# Side-chain replacements in a minibinder against a YigZ family protein

The target was a bacterial YigZ family protein.

Target sequence: MPYKIPAARHRTELEIKRSVFITTADFSETPEAAREFIHTIRAEMPDANHHVYAYRAGYGSSITEGMSDAGEPSGTSAPPTLSVLRGSDIGDIVLVTTRYFGGTKLGTGGLVRAYTEAAQLCLETLPTELKIAKVELIITLHYRFYDALTRLLPSFDAETKDTDFSENVSVLISLPAIHQEALQASVVELTNGTAVIDSY

Starting binder sequence: QTLRIKLTKEQLAKFPDLMELGKALAKIIEENGVDGQLVAEVNEADVPEDDKEEEIFIQYAGNLYFIYYEDGKIYAKKLPKQ

Predicted complex (target, then binder):
Amino acid sequence: MPYKIPAARHRTELEIKRSVFITTADFSETPEAAREFIHTIRAEMPDANHHVYAYRAGYGSSITEGMSDAGEPSGTSAPPTLSVLRGSDIGDIVLVTTRYFGGTKLGTGGLVRAYTEAAQLCLETLPTELKIAKVELIITLHYRFYDALTRLLPSFDAETKDTDFSENVSVLISLPAIHQEALQASVVELTNGTAVIDSY
Amino acid sequence: QTLRIKLTKEQLAKFPDLMELGKALAKIIEENGVDGQLVAEVNEADVPEDDKEEEIFIQYAGNLYFIYYEDGKIYAKKLPKQ
């Protein structure tokens, strides 16, 4: 299934009771990339009181999420932020809300509302694009099927990443996840069930 | 149900961050058939500061796991399916 991802780094600002909430979102395909982005934001605004974050890396049943209240009272900032991300159907996203304290306390309910609104505002205006989820397969088959396999692959938008020639041919391919089942069925039919297909 | 282990500094150092440790803990829970959680006792000084504040959700073997650090322990909780 295709899914939305951030098309560009995006930043919005919200002021509530003299506190300023600066929310920055960007594309982040992995938790490691999300952590690098979070460090970048901390470096851009080193004097801010808090850098609350949440991220969603991956797609469908493979989504990995992380969050941190970053010194705000437990449960007041990161959970509302992640909840907004979950409702957006945007993947591969990191969102950091940076707070400059304005001298007026918002209370726990006020913080929940503020971080919810900050995240919503950023996502409301975030440019997005579609990403096609891909899987990688290793297909091992006899040499006599190799040419036919290579002619079959384009019908499934499949791309050869590597080929190994040994006792049999092993081909590493990448293709849209939505085509995986159909490709596998076609390879089984092509090779009369003699091909071995493994997830990579 | 709770599975309890201790992790040494050397064992913790094999993982670059809480995310990778969490994946390994979820695997242990699944391999042992635990329907609950794993609690790993650790020395606070051996846990990176960023990992102490991060809360992580991981999908493993069709189950959702919640991973976090608290007071000398790293929790990996298998969440109920909804």

All structures and binding outcomes described here were computed, and none was measured.

## E53F

Upon the E53F replacement, the complex was predicted to form less readily. Binder E53, in helix 3, made a backbone hydrogen bond to target S68, and phenylalanine kept it, so the contacts did not explain the decline. An aromatic ring may have suited the surroundings of this target loop less well than a carboxylate. The starting design remained the current lead.

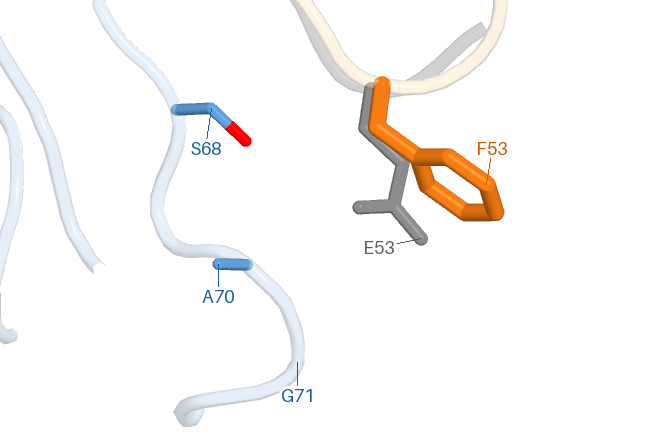
E53F near target S68, A70 and G71, with the old side chain in gray, the new one in orange and target residues in blue. Here and below, any dashes link polar atoms that lie close in one sampled model; the discussion ignores those that don't recur across predictions.

## D50Y

The model suggested that D50Y left affinity about where it was. In binder helix 3, D50 formed a salt bridge with target R42, whereas tyrosine lay against target R35. An aromatic ring can rest favorably along an arginine, which may have offset the lost charge pair. The replacement was not kept.

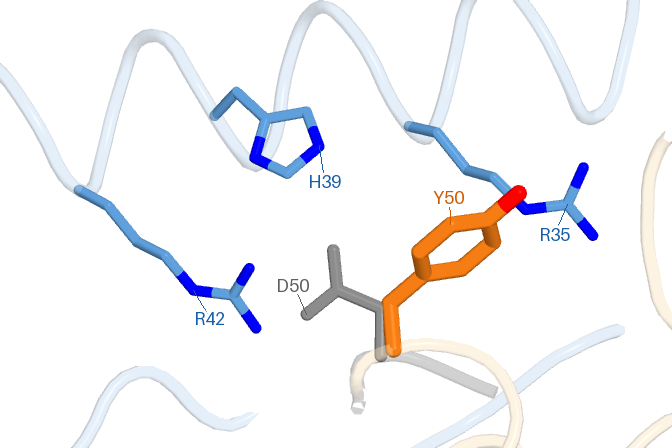
D50Y with target R35, H39 and R42.

## F57S

Against the target, the F57S form was predicted to perform far worse than the current lead. F57, in binder strand 3, made a backbone-to-backbone hydrogen bond with target E65 and packed against target E65 and L82. With serine, the binder could not be placed with confidence. A small hydroxyl side chain presumably could not supply the ring's nonpolar surface, and F57 stayed.

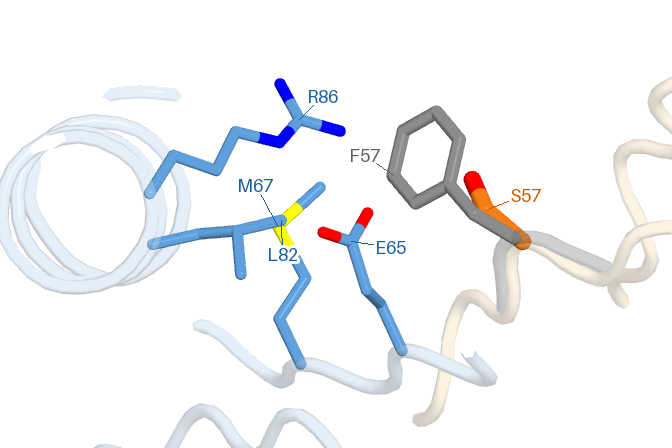
F57S with target E65, M67, L82 and R86.

## M19R

Predicted binding by the M19R variant resembled that of the current lead. From binder helix 2, methionine touched target P31, Y55 and T64. Arginine retained the contacts with P31 and T64, probably because its hydrocarbon stem could stand in for methionine. Losing the contact with target Y55 had no evident net cost, but the variant was not adopted.

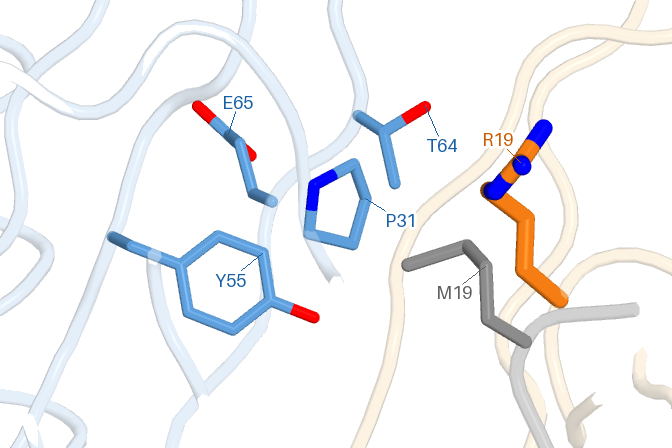
M19R beside target P31, Y55, T64 and E65.

## I56Y

With I56Y, the modelled complex formed far less readily. I56, in binder strand 3, only grazed target Y55, E65 and G66, yet the tyrosine variant had no reliable bound arrangement. Such light contacts did not account for so large an effect, although the rigid ring may have been too bulky to fit where the binder and target strands met. Isoleucine was retained.

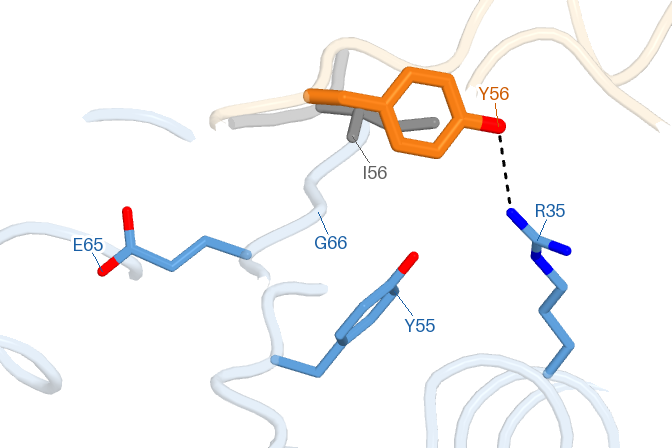
I56Y with target R35, Y55, E65 and G66.

## F57V

The model indicated that F57V left affinity far lower than before. Valine preserved the backbone hydrogen bond from binder strand 3 to target E65 but lost the packing against target E65 and L82. Since valine is hydrophobic and well suited to strands, the likely shortcoming was its reach. The current lead was unchanged.

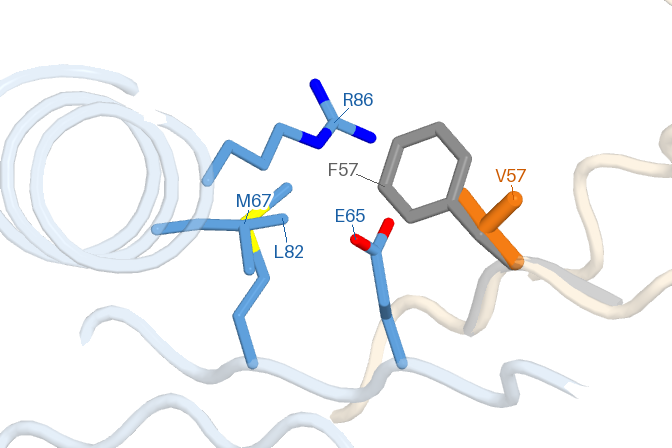
F57V near target E65, M67, L82 and R86.

## E54F

The E54F form fared far worse than the current lead in the prediction. E54, in the binder loop just before strand 3, formed a salt bridge with target R35, and it both hydrogen-bonded to and packed against target Y53 and Y55. Phenylalanine can supply neither the charge nor those hydrogen bonds, which probably explained why no dependable docking emerged. The variant was set aside.

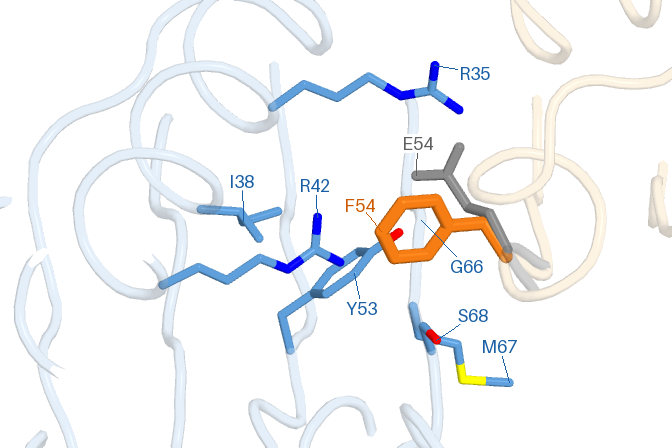
E54F laid onto the earlier design's pose, with target residues including R35, I38, R42 and Y53.

## E54D

Computed binding by the E54D variant trailed far behind that of the current lead, and its position on the target was uncertain. Aspartate kept the negative charge but was shorter by a methylene group. Together with E54F, this suggested that the binder loop needed a carboxylate held far enough out to meet target R35, Y53 and Y55 at once. E54 stayed.

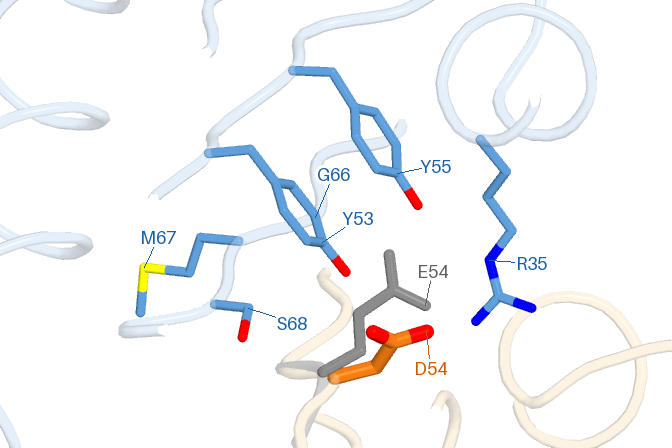
E54D superimposed on the earlier design's pose, with target residues including R35, Y53 and Y55.

## I56T

After the I56T replacement, the complex was predicted to form much less readily. The light contacts of isoleucine with target Y55, E65 and G66 gave way to a complex that could not be modelled confidently. Threonine shares isoleucine's branching but is smaller and polar, so this site in binder strand 3 may have depended on nonpolar bulk. The replacement was dropped.

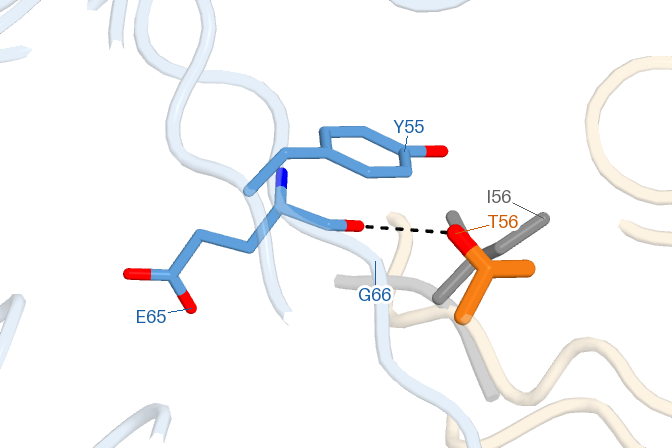
I56T beside target Y55, E65 and G66.

## F57N

According to the model, F57N left affinity far lower than before. Where phenylalanine had rested against target E65 and L82, asparagine yielded no trustworthy placement of the binder. Its short, polar amide was probably a poor partner for leucine, consistent with a need for a large nonpolar group on strand 3. The current lead kept F57.

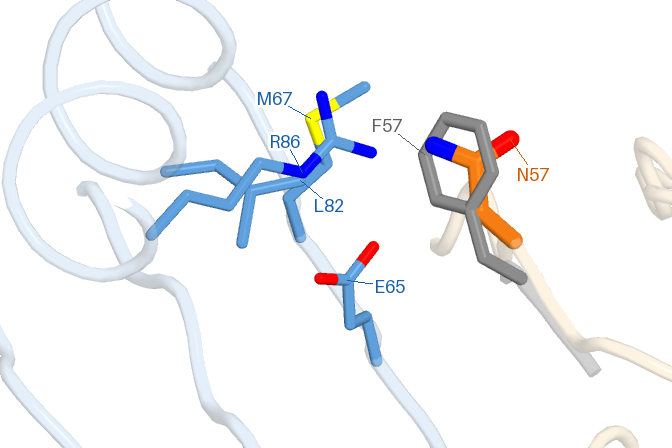
F57N with target E65, M67, L82 and R86.

## D17S

Against the target, the D17S form was predicted to perform better than the current lead. Both aspartate and serine at this binder loop position only brushed target R35, so the contacts offered no explanation. Removing a charge from an acidic binder surface, or altering the loop's preferred shape, might have helped. The D17S variant became the current lead.

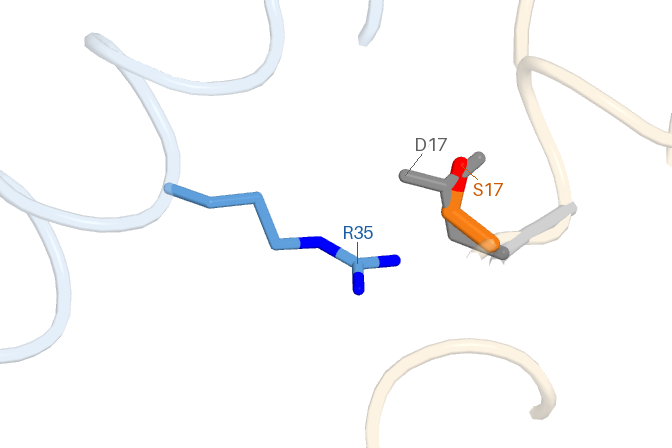
D17S near target R35.

## L64T

Modelled binding by the L64T variant surpassed that of the current lead. Neither leucine nor threonine at this position in binder strand 4 made lasting contact with the target, but binder Q59 gained packing against target I63. The effect was therefore probably indirect: threonine favors strands and may have adjusted how the binder's sheet was presented. L64T was carried forward with D17S.

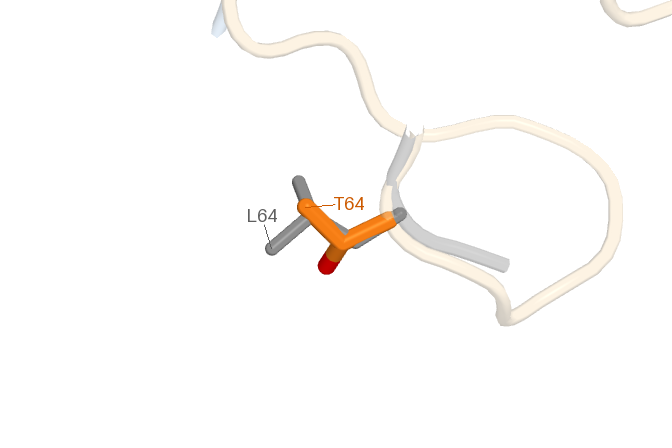
L64T in the binder, with no target residue close enough to be drawn.

## E53D

Upon the E53D replacement, the predicted complex formed about as readily. In the current lead, binder E53 had a further hydrogen bond to target S68 besides its backbone one, and aspartate kept only the backbone bond. The extra bond thus appeared dispensable, and this helix 3 site seemed to accept either acid more easily than phenylalanine. E53 was retained.

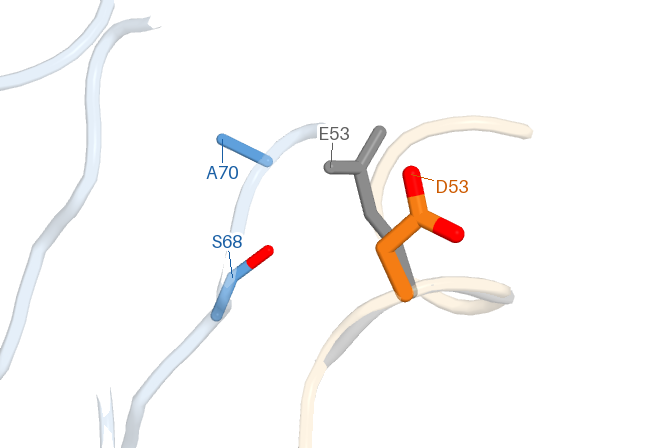
E53D beside target S68 and A70.

## F57Q

The model suggested that F57Q left affinity much lower than before. Glutamine maintained the backbone pairing with target E65 and added a hydrogen bond to target R86. However, the ring's packing against target E65 and L82 disappeared, as did the contact of binder Q59 with target I63. A new polar bond apparently could not repay the lost nonpolar contact, and the variant was not kept.

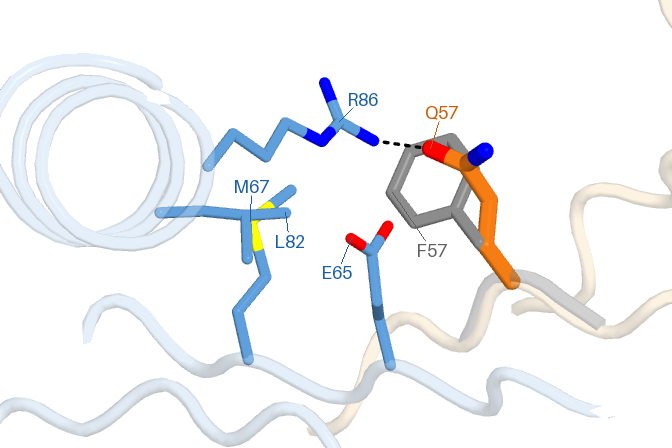
F57Q with target E65, M67, L82 and R86.

## M19A

In the prediction, the M19A form outperformed the current lead. Alanine in binder helix 2 still touched target P31 but no longer reached target Y55 or T64. Nearby, binder P16 and S17 came to rest against target E32, and S17 also hydrogen-bonded to it. Packing was lost between binder F57 and target E65, and between binder Q59 and target I63.

Unlike the long methionine or arginine, a methyl group may have let the preceding loop settle closer to the target helix. M19A joined D17S and L64T in the current lead.

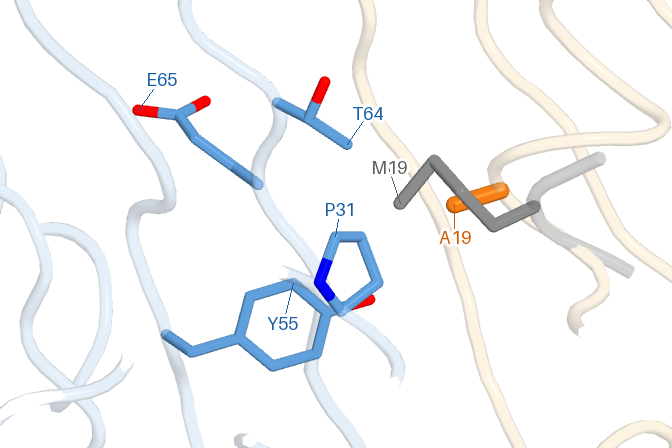
M19A beside target P31, Y55, T64 and E65.

## D50E

Computed binding by the D50E variant was similar to that of the current lead. By this stage, binder D50 packed against target R35, hydrogen-bonded to target H39 and formed a salt bridge with target R42. Glutamate kept these and added a salt bridge to R35, but binder S17 lost its packing against target E32, and binder E54 its hydrogen bond to target Y55. Gains and losses may have cancelled, and D50 stayed.

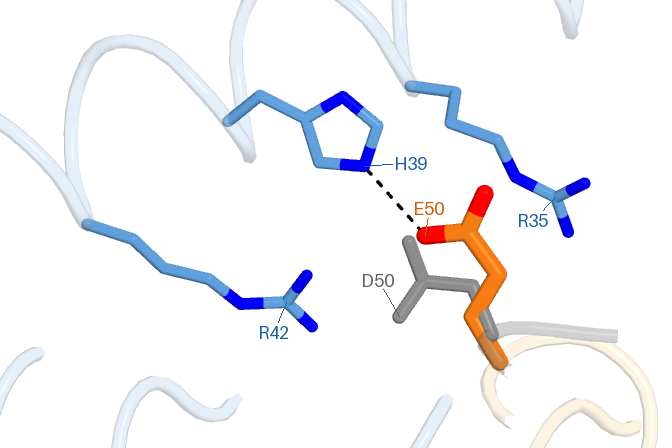
D50E with target R35, H39 and R42.

## I56M

With I56M, the complex was expected to form about as readily as before. Isoleucine had only skimmed target Y55, T64, E65 and G66, whereas methionine reached target P31. Binder E53 gained a salt bridge with target R42, and binder E54 and F57 regained packing against target Y55 and E65, respectively, while binder P16 lost its contact with target E32. A flexible, nonpolar chain seemed to fit where tyrosine and threonine had not in the starting design. It brought no clear advantage and was not adopted.

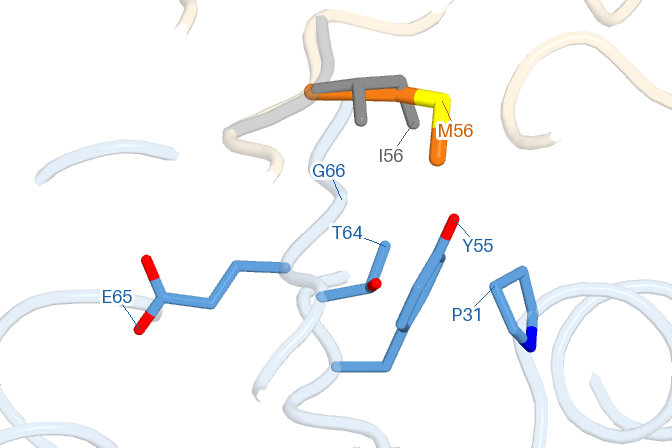
I56M near target P31, Y55, T64, E65 and G66.

## F57N in a different background

The model indicated that F57N, now made in the lead carrying D17S, L64T and M19A, left affinity far lower than before. This time asparagine could be seen to keep the backbone hydrogen bond with target E65, but the contact with target L82 was gone, and binder D50 no longer lay against target R35. Improvements elsewhere had apparently not relieved the need for the ring, and F57 was retained.

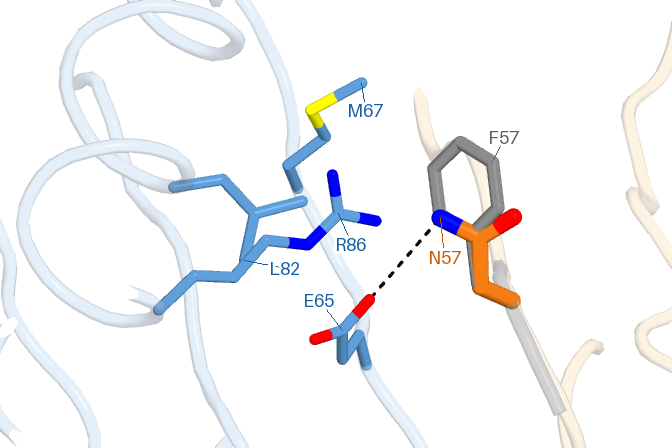
F57N in the later design, with target E65, M67, L82 and R86.

## The final design

The best design overall combined D17S, L64T and M19A. It was predicted to bind far better than the starting design, and its interface was modelled with confidence.

Final binder sequence: QTLRIKLTKEQLAKFPSLAELGKALAKIIEENGVDGQLVAEVNEADVPEDDKEEEIFIQYAGNTYFIYYEDGKIYAKKLPKQ

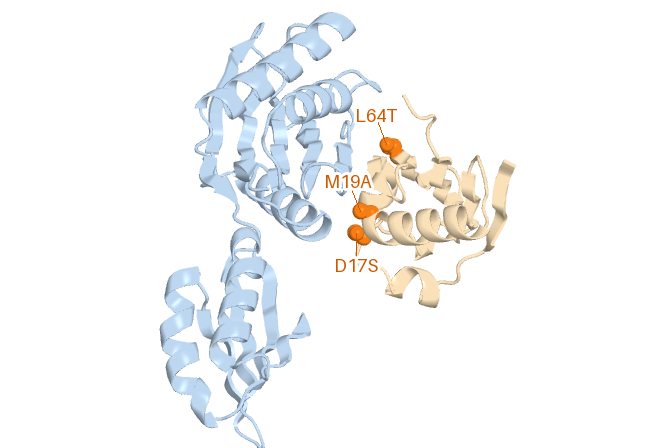
The whole final complex, with the target in pale blue, the binder in pale orange and the side chains changed by D17S, M19A and L64T as orange spheres.

## What this target wants from a binder

The predictions favored a binder strand paired with the target's, through backbone hydrogen bonds from binder E55 to target M67 and from binder F57 to target E65. Binder I58 and Q59 extended the contact to target T64 and S61. Pairing alone appeared insufficient: binder position 57 needed a large hydrophobic side chain reaching target L82, and serine, valine, asparagine and glutamine all fell far short of phenylalanine. Binder position 56 accepted isoleucine or methionine, while tyrosine and threonine were strongly disfavored.

At binder position 54, the predictions favored glutamate, whose charge and length suited target R35, Y53 and Y55. Shortening it or substituting a ring was very costly. Binder D50 and D51 supplied further acidic partners for target R42 and R35, although position 50 also tolerated glutamate or tyrosine. Binder position 53 did better with an acid than with phenylalanine.

Near target P31 and E32, the predictions favored small binder side chains, serine at 17 and alanine at 19, and away from the interface they preferred threonine to leucine at binder position 64. Added salt bridges or hydrogen bonds did not reliably improve predicted binding, and the changes most to be avoided were those that gave up the ring of binder F57, the reach and charge of E54 or the medium-sized nonpolar side chain at 56.